Nanobody variants against a bacterial SCP2 domain-containing protein

The binder covered a methionine-rich surface of the target, a bacterial SCP2 domain-containing protein. Helices supplied most of this largely hydrophobic patch, and a short loop and neighbouring strands formed its edge. Every structure and every effect on binding described here was computed, not measured.

Target sequence: MADTNTYFSTNLPQRFASDASFQSAVQNVYQFEIEGAGTWHIVPGEGVQEGAHSDPECVVSADKETFDAILDDSSLVMMKFMEGKIAASNMGLAMGLTNFLD

Starting nanobody (VHH): EVQLAESGGGLVEPGGSLRLSCAASGRTISDYNMGWGRQAPGKQRELVATIFDGDIIHYVDSVKGRFTISRDNAKNTVYLQMNSLKPEDTAVYYCNAAPPSGYSDDPVSWGQGTQVTVSS

Structure prediction before any mutation:
Amino acid sequence: MADTNTYFSTNLPQRFASDASFQSAVQNVYQFEIEGAGTWHIVPGEGVQEGAHSDPECVVSADKETFDAILDDSSLVMMKFMEGKIAASNMGLAMGLTNFLD
Amino acid sequence: EVQLAESGGGLVEPGGSLRLSCAASGRTISDYNMGWGRQAPGKQRELVATIFDGDIIHYVDSVKGRFTISRDNAKNTVYLQMNSLKPEDTAVYYCNAAPPSGYSDDPVSWGQGTQVTVSS
Repeated sequence: MADTNTYFSTNLPQRFASDASFQSAVQNVYQFEIEGAGTWHIVPGEGVQEGAHSDPECVVSADKETFDAILDDSSLVMMKFMEGKIAASNMGLAMGLTNFLD
Repeated sequence: EVQLAESGGGLVEPGGSLRLSCAASGRTISDYNMGWGRQAPGKQRELVATIFDGDIIHYVDSVKGRFTISRDNAKNTVYLQMNSLKPEDTAVYYCNAAPPSGYSDDPVSWGQGTQVTVSS
């Protein structure tokens, strides 16, 4: 079962380290503010860091229950956006979120 | 409370085109997230095309380049132009609407649906 904290602490950093095409695909600063789990940000070329970035380009917000669910089944992501259960400060950049979840 | 009424479905040959319309009433849709979903027999309903607030548009991969979503706020209506139709596009098509709120448990409103059949 997916867990938001494990995803950001372990799975995503391992993917950055092992998947060069994924690294090159990440070209913007994303911040994830997950209520009940924490805040992380992603910097192109640097990877995943805990806490808030000083100038994020896309801030994605959700509660932990919702984020865990989309980690388990990324096909839910657009419905969760439609329902308002996940939100983004830049929806154009947020359309790339599925790249993080695959 | 928004009411949604779909129209424009029908039977079409592969490669053909249809234009679906969704007339909204009860609320003005200009700042709603609006879209189309579809449900084929024996399958779960899937989102097909969505216009989010700010005119950001998402399509499911299987329809990119073939379908175009648009809205006409003066007519309180959303459209789905479907070109190059394939048998796998056969489904009941549903219009959907939700207000654009942050964290919210507001349910998505769905219309009654219109049948699209693409016969080979």

Residues are numbered sequentially along each chain, without an antibody numbering scheme. In the starting model, the binder's CDR2 residues F52, I56 and H58 together covered target M78, F81, M91, G92 and M95. Framework residue L47 lay against target M78 and M79, with W110 also on M79. Binder N33 in CDR1 and N96, A98 and V108 in CDR3 gathered around target M82, and V108 also reached E83. At the edge, binder Y103 met target S61 and A62, while binder S104 formed a backbone-to-backbone hydrogen bond with target G84.

Mutations always refer to the binder. Each variant was made from, and compared with, the incumbent, meaning the best design up to that point.

Variant 1. F52E/I56Y/V108E made predicted binding far weaker. In the incumbent, F52 had rested on target M78, F81, M91 and M95, I56 on M91 and G92, and V108 on M82 and E83. The variant could not be placed reliably on the target, so its contacts were unknown. A carboxylate among methionines would be costly to bury, and another beside target E83 might be repelled, but the individual effects could not be separated. The starting design remained the incumbent.

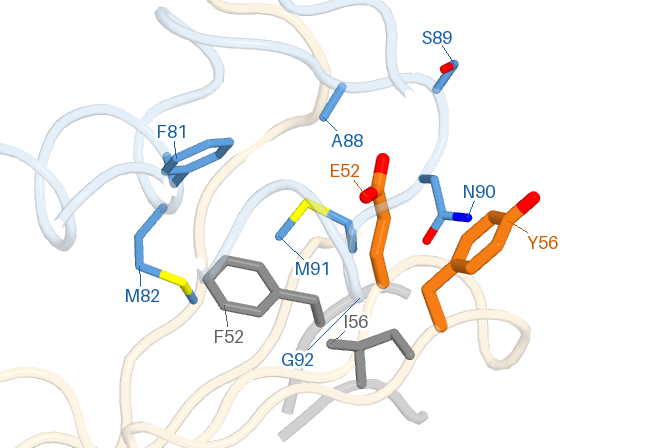
F52E and I56Y near target F81, M82, M91 and G92, with old side chains in gray, new ones in orange and target residues in blue. Each close-up shows one of several predicted models, with close polar atoms joined by dashes; the text counts only contacts that most of the models share.

Variant 2. I56Q/V108Y was predicted to weaken binding. It too lacked a dependable binding arrangement. Glutamine put a polar amide where isoleucine had covered target M91 and G92, and tyrosine put a large ring where valine had fitted against M82 and E83. Either mismatch could have contributed, and neither mutation was kept.

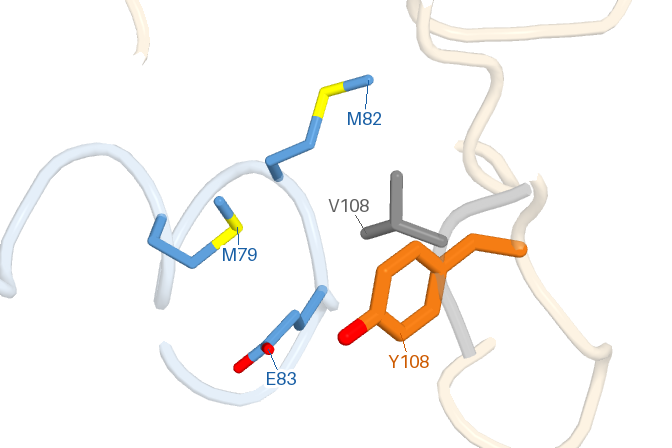
V108Y beside target M79, M82 and E83, with the variant laid onto the earlier design's pose.

Variant 3. With I56V/Y103M, predicted affinity increased. The shorter valine in CDR2 retained target M91 and G92 and added M95. In CDR3, methionine gave up the tyrosine's hydrogen bond to the backbone of target A62, but still lay against S61 and A62 and now also reached K85, I86 and A87. A flexible, nonpolar side chain may have settled between strand and loop more readily than a rigid ring. Both positions gained partners, so neither could take sole credit. This variant became the incumbent.

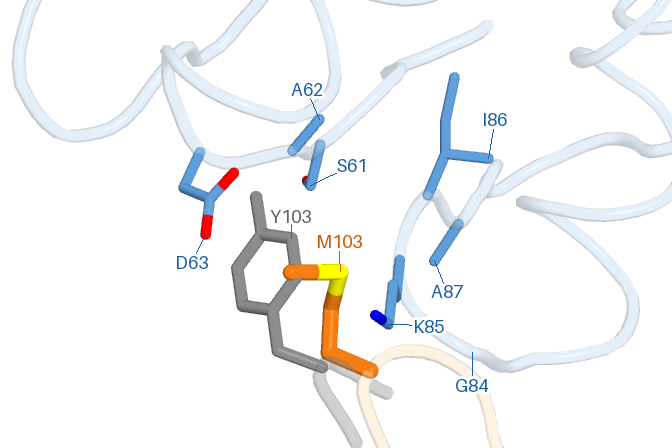
Y103M beside target S61, A62 and the stretch from G84 to A87.

Variant 4. The predicted effect of A98G/S101G/M103I, all in CDR3, was positive. Removing the methyl group at position 98 left only a marginal contact with target M82, and position 101 had no consistent target partner before or after. Isoleucine at 103 kept target S61, I86 and A87 but no longer lay against A62 or K85. These contacts did not explain the gain. The glycines may have let the loop adopt a more suitable shape, or the branched isoleucine may have fitted more snugly. All three mutations were carried forward in the new incumbent.

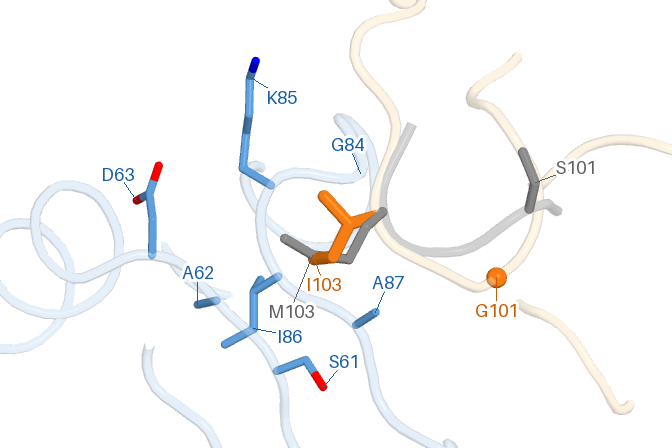
M103I and S101G, shown with target S61 to D63 and G84 to A87.

Variant 5. I103Y/V108L was expected to reduce affinity. The returning tyrosine recovered its contact and hydrogen bond with target A62, but lost the isoleucine's contacts with S61, I86 and A87. Leucine at 108 met target M82 and E83 just as valine had. The changed contacts pointed toward position 103, suggesting that nonpolar packing against the target loop was worth more than the hydrogen bond, although this pair alone could not establish that. The incumbent was retained.

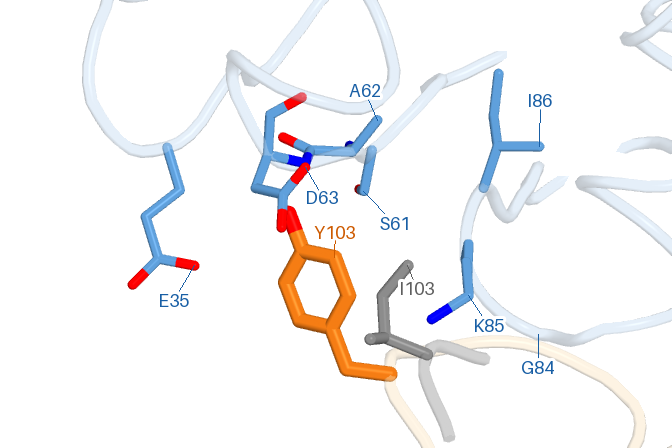
I103Y near target S61, A62, K85 and I86.

Variant 6. V108L alone left predicted binding essentially unchanged. Leucine again took over the valine's contacts with target M82 and E83, so the site appeared to accept a slightly larger aliphatic group without rewarding it. This also made I103Y the likely cause of the loss in variant 5. The incumbent kept its valine.

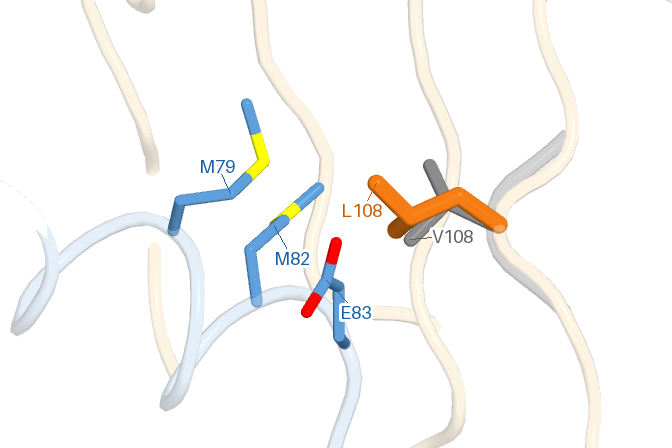
V108L next to target M79, M82 and E83.

Variant 7. For H58Y/V108L, predicted affinity was about level with the incumbent's. Tyrosine at 58 in CDR2 covered target M78 and M95, as histidine had, while leucine at 108 kept M82 but lost E83. Binder F52 exchanged its contact with target M95 for one with M82. Contacts seemed to have been redistributed over the same patch with no net benefit, and neither mutation was adopted.

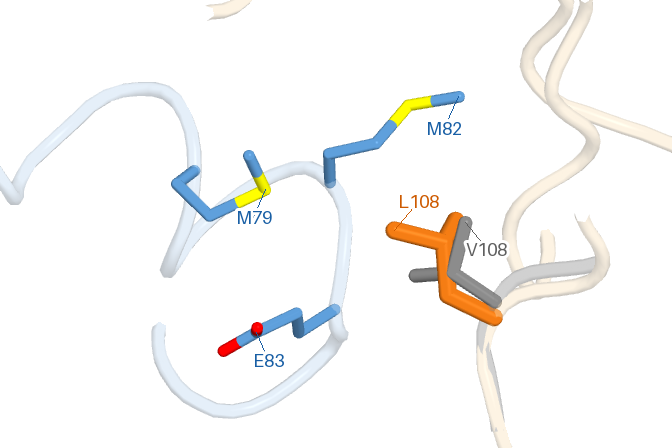
V108L alongside target M79, M82 and E83.

Variant 8. V56I/G98D/P99K caused a large decrease in predicted affinity. Before the change, V56 had covered target M91, G92 and M95, while G98 grazed M82 and P99 grazed M82 and E83. Afterwards, no trustworthy complex emerged. Isoleucine at 56 had been compatible with the starting interface, which cast more suspicion on the CDR3 pair. They brought charges close to target M82 and replaced glycine and proline, both of which strongly influence loop shape. The incumbent stood.

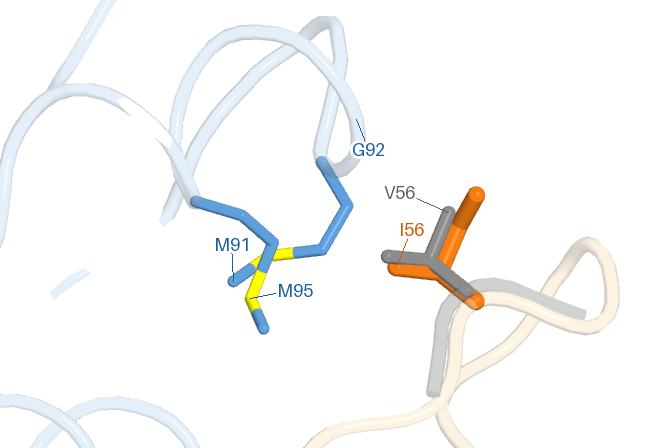
V56I by target M91, G92 and M95.

Variant 9. Predicted binding was much weaker with F52K/N96G/G98A. The binder's position on the target became uncertain. Lysine replaced the ring that had spanned target M78, F81, M91 and M95, and glycine removed the side chain at 96 that had leaned on M82. Alanine at 98 merely restored the starting residue. A charge in the hydrophobic centre was a plausible cause, though lost packing around M82 could also have mattered. The variant was discarded.

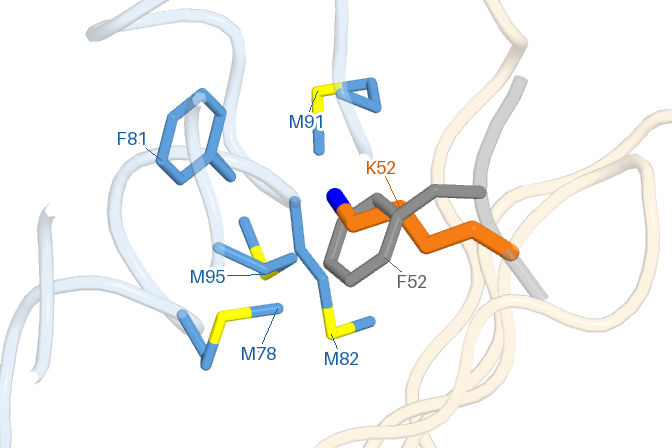
F52K among target M78, F81, M82, M91 and M95.

Variant 10. H58Y by itself had no appreciable predicted effect. Tyrosine preserved the contacts with target M78 and M95, and binder F52 again lost M95, as in variant 7. Either ring apparently offered an adequate flat face to these methionines, with tyrosine perhaps crowding its neighbour a little. Histidine stayed in the incumbent.

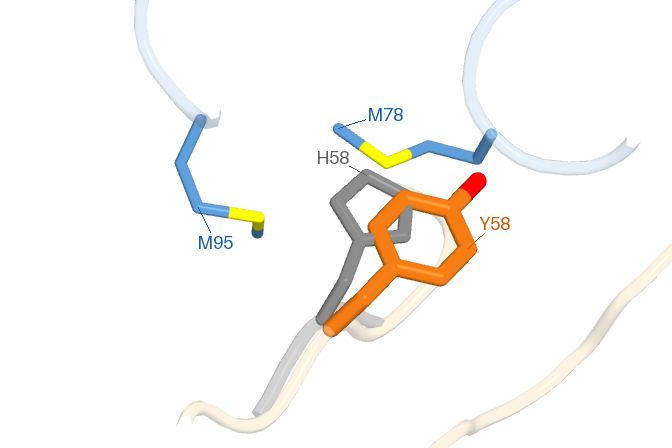
H58Y against target M78 and M95.

Variant 11. N33L/H58W/N96W had a negative predicted effect. Leucine at 33 in CDR1 touched target F81 where asparagine had touched M82. Tryptophan at 58 kept M78 but lost M95, and tryptophan at 96 remained on M82. Elsewhere, binder T50 switched from target M82 to M78, binder P99 gained G84, and binder W110 gained M82. Binder F52 lost both M78 and F81. The added bulk probably displaced the central phenylalanine, showing why larger hydrophobic residues need not suit a hydrophobic surface. No single mutation could be blamed, and none was kept.

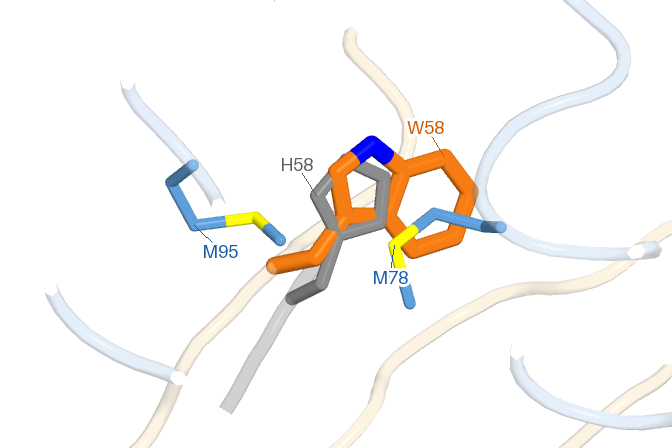
H58W with target M78 and M95.

Variant 12. G35D/S104N was predicted to weaken binding greatly. G35, at the end of CDR1, had only brushed target M82, and S104 had made the backbone hydrogen bond to target G84. The variant gave no credible bound arrangement. Aspartate may have forced a charge into the narrow space beside M82. Asparagine could in principle make the same backbone bond, but might have altered the local loop geometry. The incumbent was unchanged.

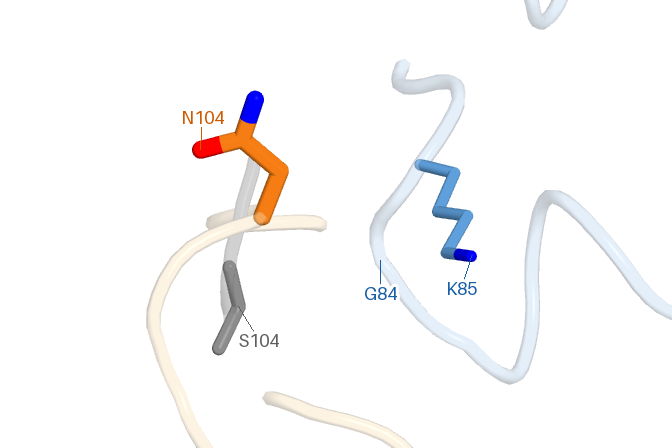
S104N next to target G84 and K85.

Variant 13. With V108F, predicted affinity decreased. Phenylalanine retained target M82 and E83 and added M79, while binder F52 gained M82. The extra contacts therefore did not account for the result. Since leucine had been tolerated here and tyrosine had appeared in a variant with weaker predicted binding, an aromatic ring may simply have been too bulky or rigid to fit comfortably. Valine was retained.

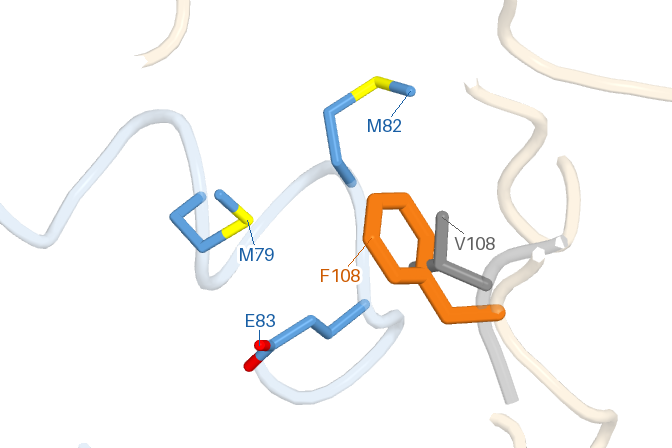
V108F beside target M79, M82 and E83.

Variant 14. F52Y left expected affinity about where it was. Tyrosine kept target M78, F81, M91 and M95, added M82, and formed a hydrogen bond to the backbone of M78. Binder N33 gained a hydrogen bond to the backbone of target F81, while binder T50 lost M82. The ring evidently preserved the central packing, and the new bonds may only have repaid the cost of removing polar groups from water. The incumbent kept phenylalanine.

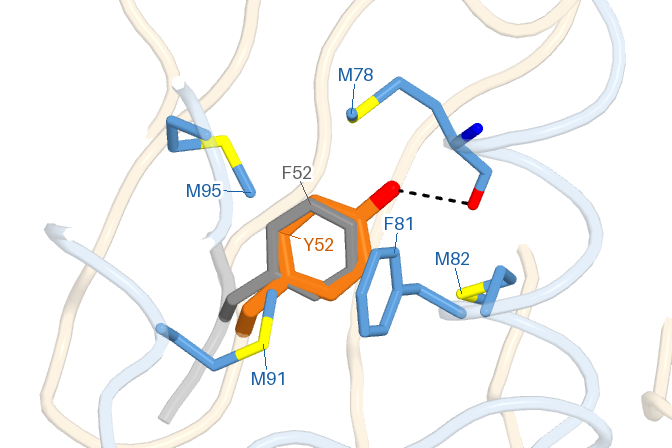
F52Y surrounded by target M78, F81, M82, M91 and M95.

Variant 15. P100R was expected to enhance affinity. Neither proline nor arginine at this CDR3 position made a persistent contact with the target, so direct packing offered no explanation. Releasing the proline's backbone constraint may have helped neighbouring residues settle, or the positive charge may have complemented the target's overall acidity from a distance. Both ideas remained conjecture. This variant became the incumbent.

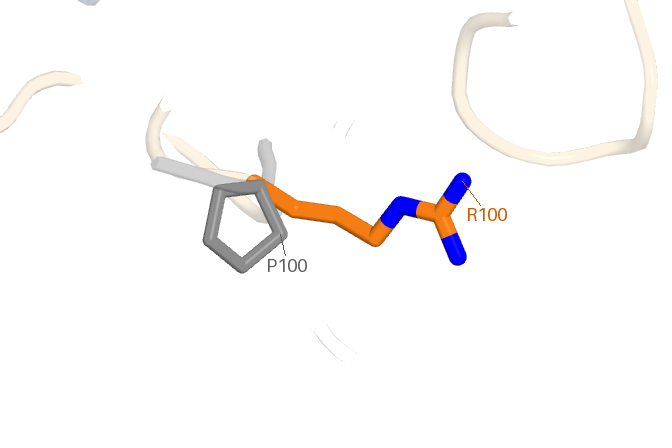
P100R, with no target residue close enough to be drawn.

Variant 16. The predicted effect of F52I/P99T/S104R was strongly negative. In the incumbent, F52 had covered target M78, F81, M91 and M95, P99 had rested on E83, and S104 had bonded to the backbone of G84. No reliable placement was found for the variant. Isoleucine kept position 52 hydrophobic but lacked the ring's broad face, threonine loosened the loop, and arginine added bulk and charge near target K85. Any of these could have contributed, and the incumbent stayed.

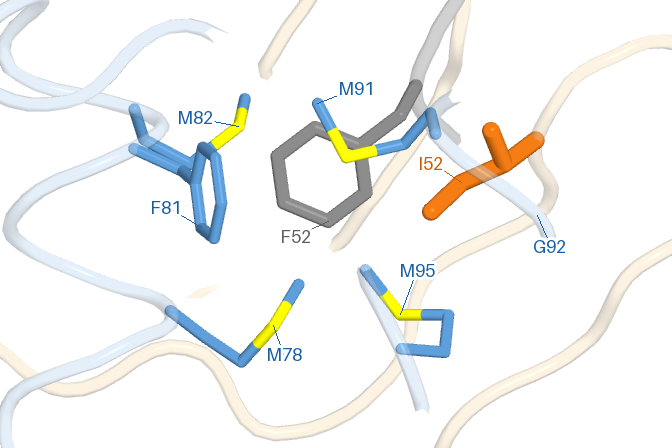
F52I amid target M78, F81, M82, M91, G92 and M95.

The best design overall was variant 15, which carried I56V/A98G/P100R/S101G/Y103I relative to the start. Its predicted binding was far stronger than the starting nanobody's, although confidence in its modelled interface was only moderate.

Final sequence: EVQLAESGGGLVEPGGSLRLSCAASGRTISDYNMGWGRQAPGKQRELVATIFDGDVIHYVDSVKGRFTISRDNAKNTVYLQMNSLKPEDTAVYYCNAGPRGGISDDPVSWGQGTQVTVSS

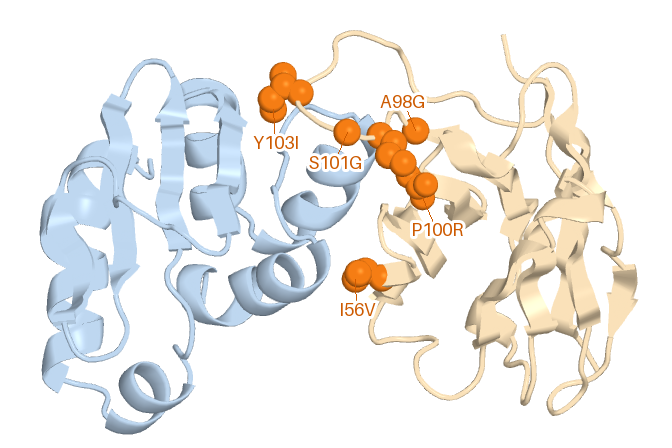
The final complex, with the target in pale blue, the binder in pale orange and side chains that differ from the start as orange spheres.

The predictions favored close, moderately sized packing over the target's methionines. At binder position 52, they favored phenylalanine or tyrosine across target M78, F81, M91 and M95, flanked by a small aliphatic residue at 56 and histidine or tyrosine at 58. Binder L47 and W110 covered target M79, while T50 and N96 met M82 and P99 met E83. Position 108 suited valine or leucine against target M82 and E83. At the edge, the predictions favored an aliphatic side chain at 103, finally isoleucine against target S61, K85, I86 and A87, beside the backbone bond from binder S104 to target G84. Arginine at 100 was favored without a steady contact, and the glycines at 98 and 101 only as part of a combination.

The clearest things to avoid were phenylalanine at 108 and a return to tyrosine at 103. The predictions also disfavored variants that removed the ring at 52, placed charges beside target M82, replaced P99 or S104, or crowded the patch with tryptophans, though each of these changes was seen only alongside others.